Sequence variants of a nanobody designed against ribonuclease P protein

The target was the protein component of ribonuclease P from Aeromonadales: MTNNTFPRELRLLNSRDFDQVFKNPVRASAQGMLVLAKNNNLDKPRLGLVISKKVLKRAVWRNRIKRIVRETFRNSQDNLPKADLVFIARPKIGDISNSELSSTLQRLWNHVSRRLDNPQS

The starting binder was a 119-residue nanobody (VHH): QGQLVESGGGLVQPGGSLRLSCADAGSTEITLSMAWYRQAPGKERELVARIFPNDIINYADFVKGRFTISRDNAKSTLYLQMNSLKPEDTAMYYCARLVVVGDGLVTYWGQGTRVTVSA

Structure prediction before any mutation:
Amino acid sequence: MTNNTFPRELRLLNSRDFDQVFKNPVRASAQGMLVLAKNNNLDKPRLGLVISKKVLKRAVWRNRIKRIVRETFRNSQDNLPKADLVFIARPKIGDISNSELSSTLQRLWNHVSRRLDNPQS
Amino acid sequence: QGQLVESGGGLVQPGGSLRLSCADAGSTEITLSMAWYRQAPGKERELVARIFPNDIINYADFVKGRFTISRDNAKSTLYLQMNSLKPEDTAMYYCARLVVVGDGLVTYWGQGTRVTVSA
């Protein structure tokens, strides 16, 4: 059975790791979404989330986005580079259906992977 | 966009306390972190404390439990409670906000508030 929990070792948990990602990250964006990424010195990818009340006022809305982002990350982890990724919800993310959000995130994961392999492109 | 305004600095004796405030008027950008920095005469500006989303906090090693960063989202205000102040804490203290602008990251700085610790 596939483990769909979001285990602690896949979470971006400390302030130094966030600081490192925010220093000159690889970026990819789409309507309502920004992904920042930076290679890490680990054997796996990790994910951090920035989902602000300014963007999504209701907790149920924020929890929906968290679930979908975490699920797509978990399902893609074998194809992701050894990097720390930060997902940032932006205005108009609420206009996007669950299926569109999932497919768009797959494209963003692929985009940051290519950019991390070729950081000048 | 929003303007950062620091206050609460002043002259205090060693061992004393100050509370710095940073008002953030009217920002619409997505904030990735807020921080306090300081700059003593002849030195480089250095991080004191940073607060991230979900209240993850980073303190510089020299803080050693003496300072506490916090924020009041209803008042759009960042705080630095400074206890057990030492002469080496004398500096100009700056508020900083890291934000998303377009697809990039930008840091906005306040003008600073002076803290002087002397007998």

The site comprised the target's helical residues S15, F18, D19 and F22, strand residues including R27, L36, L49, V50 and I88, and loop residues such as P25 and R90. Both chains are numbered sequentially, without an antibody numbering scheme. All structures and outcomes described here were computed, and none was measured. Each mutant was made from, and compared with, the best design up to that point, termed the working design.

The first mutant, R50E, replaced a CDR2 arginine that formed a salt bridge with target D19. It was a poorer predicted binder and was set aside. No reliable binding orientation emerged, probably because an attractive pair of charges had become a repulsive one.

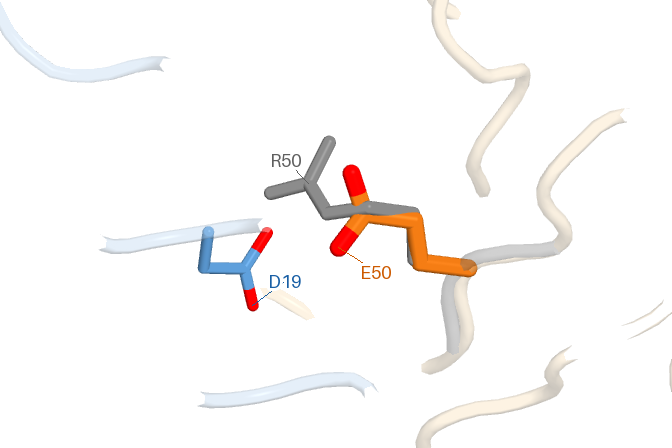
R50E laid onto the earlier pose beside target D19, with the old side chain in gray, the new one in orange and the target in blue. Each close-up shows one of several predicted models, with close polar atoms joined by dashes; the text goes by what most predictions agree on, which may be fewer bonds.

F52L and I56M were made together in CDR2, where F52 had touched target S15, F18 and F22, and I56 had touched L13, S15 and F18. The predicted effect was positive, and both were kept. L52 retained S15 and F18, M56 additionally reached target N14, and binder N58 lost a hydrogen bond to target D19. More flexible side chains may have fitted the helix better, although neither mutation could be credited alone.

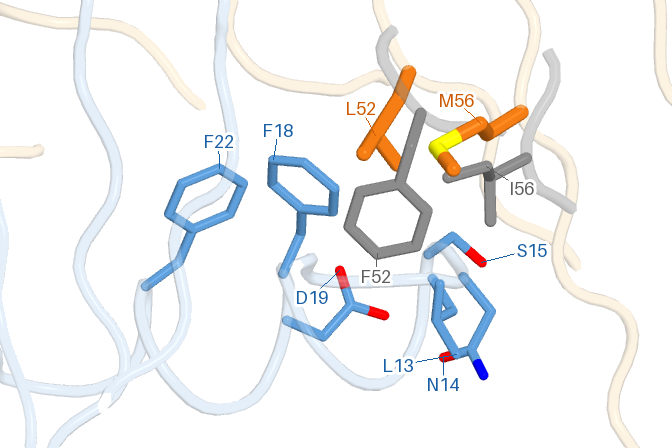
F52L and I56M with target L13, N14, S15, F18, D19 and F22.

In CDR1, L32N changed a leucine that rested against target F22, V50 and I88. The modelled interaction became much weaker, so L32 stayed. The mutant could not be placed on the target with any certainty. A polar amide would presumably shed water at this hydrophobic patch without finding hydrogen-bond partners in return.

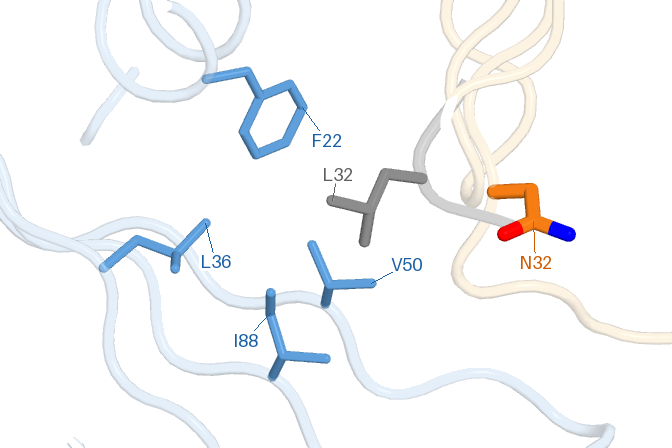
L32N superimposed on the earlier pose, with target F22, L36, V50 and I88.

M56L altered the methionine lying against target L13, N14, S15 and F18. This mutant was a better predicted binder and became the working design. L56 gave up L13, but binder L52 gained contact with target F22, and binder P53 with F18 and F22. The shorter, branched side chain may have let CDR2 settle more closely on the helix.

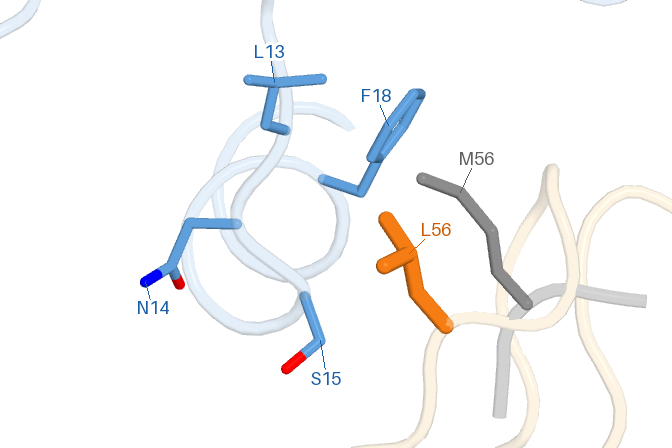
M56L with target L13, N14, S15 and F18.

The CDR2 proline, then touching target F18, F22 and V50, was mutated in P53F. The modelled interaction grew stronger, and F53 was carried forward. The ring kept those partners and added target L49, while binder V100 lost contact with target L34. A large aromatic group probably filled the hydrophobic space between helix and strand more completely.

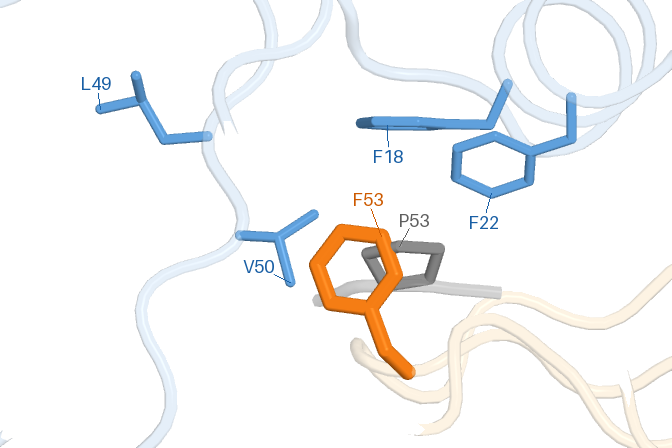
P53F among target F18, F22, L49 and V50.

The next mutant combined F53P, removing that ring from target F18, F22, L49 and V50, with N58S, at a CDR2 asparagine that was again hydrogen-bonded to target D19. The predicted effect was strongly negative, and neither was kept. P53 only grazed V50, S58 bonded to target S15, and binder V100 regained target L34. Loss of the aromatic packing was a likely cause, though N58S may have contributed.

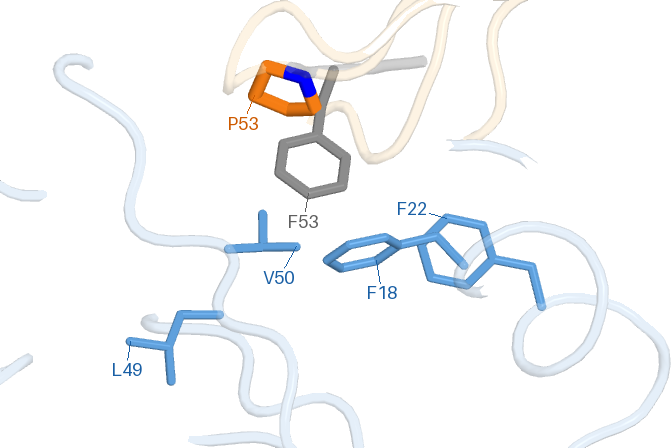
F53P with target F18, F22, L49 and V50.

L105D replaced a CDR3 leucine in contact with target F22, P25 and L36. It was predicted to be severely damaging and was dropped. No dependable complex was obtained, consistent with the cost of burying a charge against nonpolar side chains.

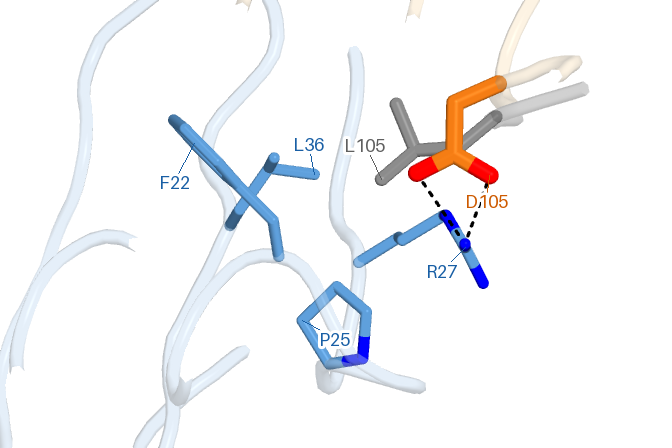
L105D with target F22, P25, R27 and L36.

T28W in CDR1 was combined with D103V and G104N in CDR3. T28 had no persistent contact, D103 at this stage made a backbone hydrogen bond to target R27, and G104 only brushed R27. The combination was predicted to be advantageous, and all three entered the working design. V103 kept the backbone bond and lay against target S29, while N104 hydrogen-bonded to R27. In CDR1, W28 and its neighbour E29 gained backbone hydrogen bonds to target K54 and S52, respectively. Either loop, or both, could have supplied the benefit.

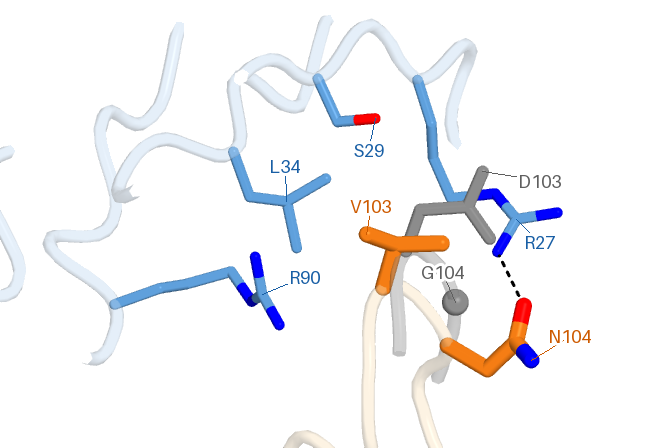
D103V and G104N with target R27, S29, L34 and R90.

L105G removed the side chain that met target F22, P25 and L36. The result was a far poorer predicted binder, and the leucine was retained. The mutant had no well-defined placement, plausibly because glycine left the patch uncovered and loosened CDR3.

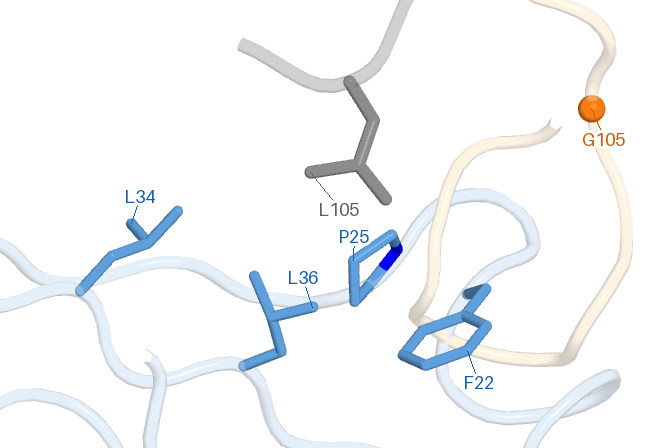
L105G laid onto the earlier pose, with target F22, P25, L34 and L36.

L105Y offered the same three target residues a larger, aromatic side chain. The modelled interaction weakened greatly, and the mutation was discarded. Y105 lay against target P25 and R27 and hydrogen-bonded to the N24 backbone, but it no longer touched F22 or L36, and binder V103 lost its bond to R27. The ring seemed too bulky for the leucine's niche, and its new contacts apparently did not compensate.

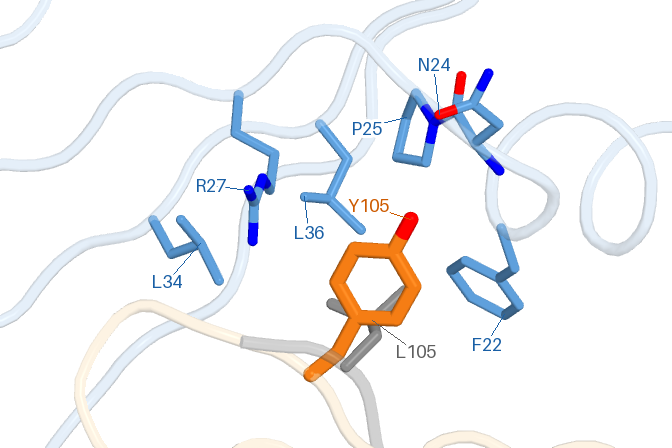
L105Y with target F22, N24, P25, R27, L34 and L36.

E29F, L52F and F53P were then introduced together. E29 had a backbone hydrogen bond to target S52, L52 by now touched only S15 and F18, and F53 contacted F18, F22, L49 and V50. The predicted effect was large and negative, leaving the working design unchanged. F29 kept the backbone bond and added target K54, and F52 added D19 and F22, but P53 made no lasting contact. Removal of the F53 ring was again a probable cause, though it was not isolated here.

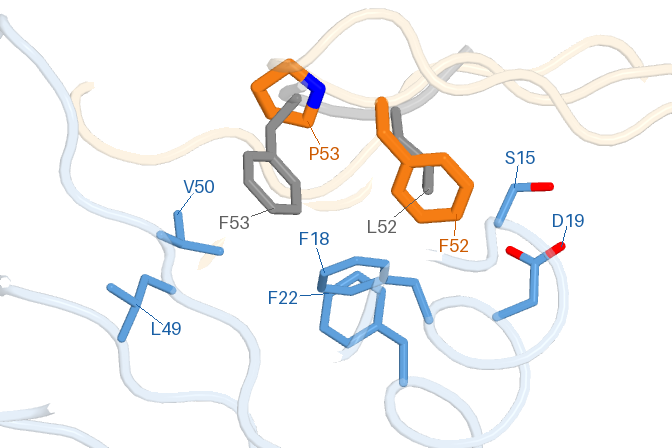
L52F and F53P with target S15, F18, D19, F22, L49 and V50.

L52I and N54M changed the CDR2 leucine on target S15 and F18 and an asparagine that scarcely reached F18. This mutant was a poorer predicted binder and was not retained. I52 added target F22, M54 found no stable partner, and binder L56 lost target N14. The β-branched isoleucine or the loss of asparagine, which often supports turns, may have reshaped the loop.

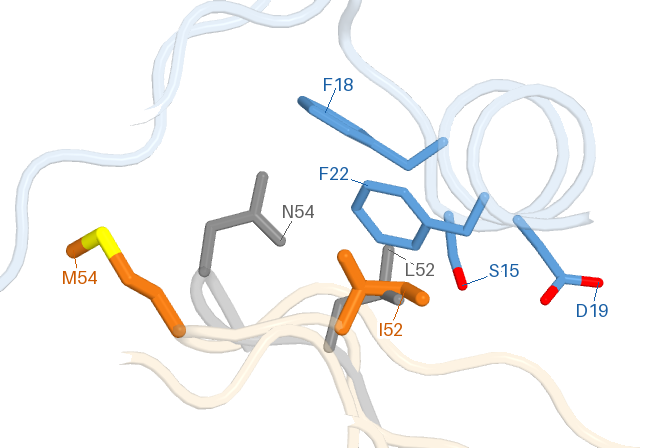
L52I and N54M with target S15, F18, D19 and F22.

L52F was next made alone, at the leucine touching target S15 and F18. It was predicted to be tolerated, with no clear gain, so L52 remained. F52 also reached target D19 and F22, showing that a wider footprint need not help. The result further suggested that L52F was not the main liability when combined with E29F and F53P.

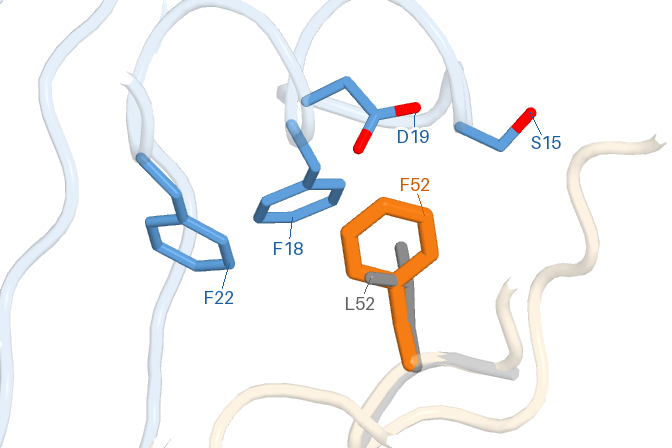
L52F with target S15, F18, D19 and F22.

G102E added a side chain to a CDR3 glycine that made a backbone hydrogen bond to target R90. The mutation was predicted to be highly damaging and was rejected. E102 had no consistent target contact, and the binder shifted position. The loop may need glycine's small size or backbone freedom to approach R90.

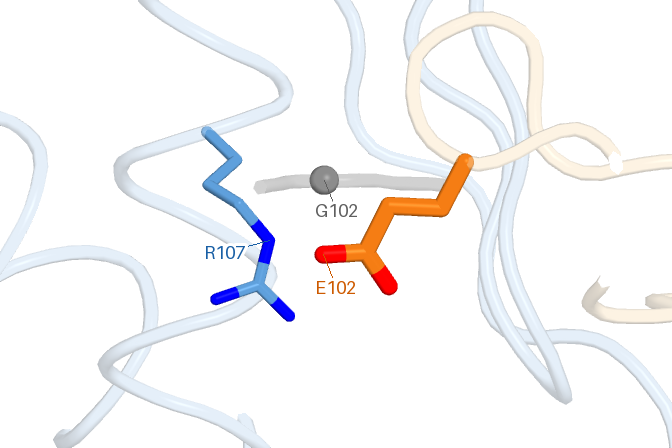
G102E with target R107, the earlier binder being laid onto the new pose.

L105S put a small polar residue in place of the leucine covering target F22, P25 and L36. It gave a much poorer predicted binder and was not kept. No convincing binding mode was found, and serine was probably too short and too hydrophilic for this patch.

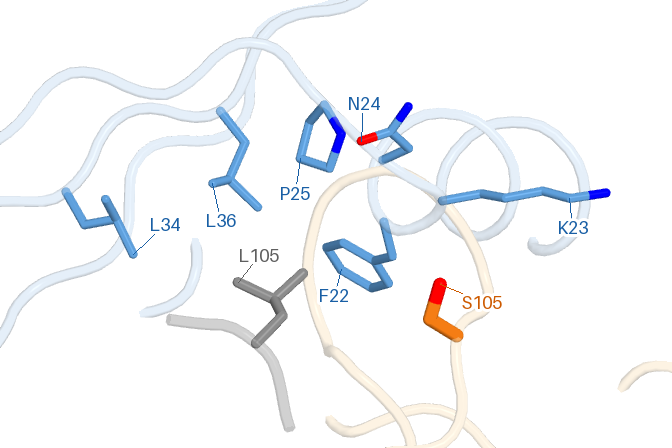
L105S superimposed on the earlier pose, with target F22, K23, N24, P25, L34 and L36.

S27E changed a CDR1 serine that had no sustained contact with the target. The predicted effect was about neutral, and the serine stayed. E27 also found no steady partner, which suggested that it remained in solvent.

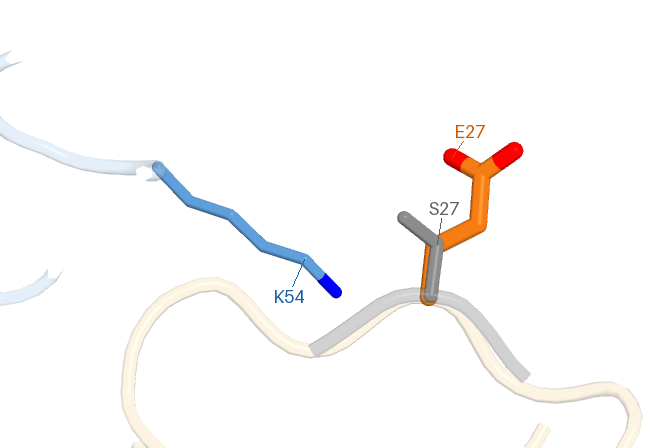
S27E with target K54.

The best design carried T28W, F52L, P53F, I56L, D103V and G104N, and was a far better predicted binder than the start: QGQLVESGGGLVQPGGSLRLSCADAGSWEITLSMAWYRQAPGKERELVARILFNDLINYADFVKGRFTISRDNAKSTLYLQMNSLKPEDTAMYYCARLVVVGVNLVTYWGQGTRVTVSA

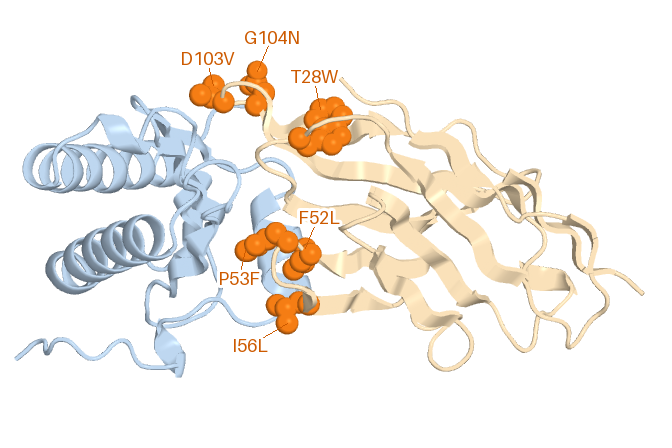
The final complex, with the target in pale blue, the binder in pale orange and side chains that differ from the start as orange spheres.

Overall, the predictions favored close hydrophobic coverage of target F18, F22 and the neighbouring strands. On the binder, this meant an aromatic ring rather than proline at 53, leucine at 32 and 105, and leucine over methionine at 56, while position 52 accepted leucine or phenylalanine. Binder I30, L98 and V100 added nonpolar contacts but were not varied. Around this core, the predictions favored arginine at 50 opposite target D19 and glycine at 102 beside target R90. Binder W28, V103 and N104, with hydrogen bonds to target K54 and R27, were favored as a group. The predictions disfavored glutamate at 50 or 102, a polar amide at 32, the pairing of I52 with M54, and every replacement tried at 105, whether charged, smaller or bulkier.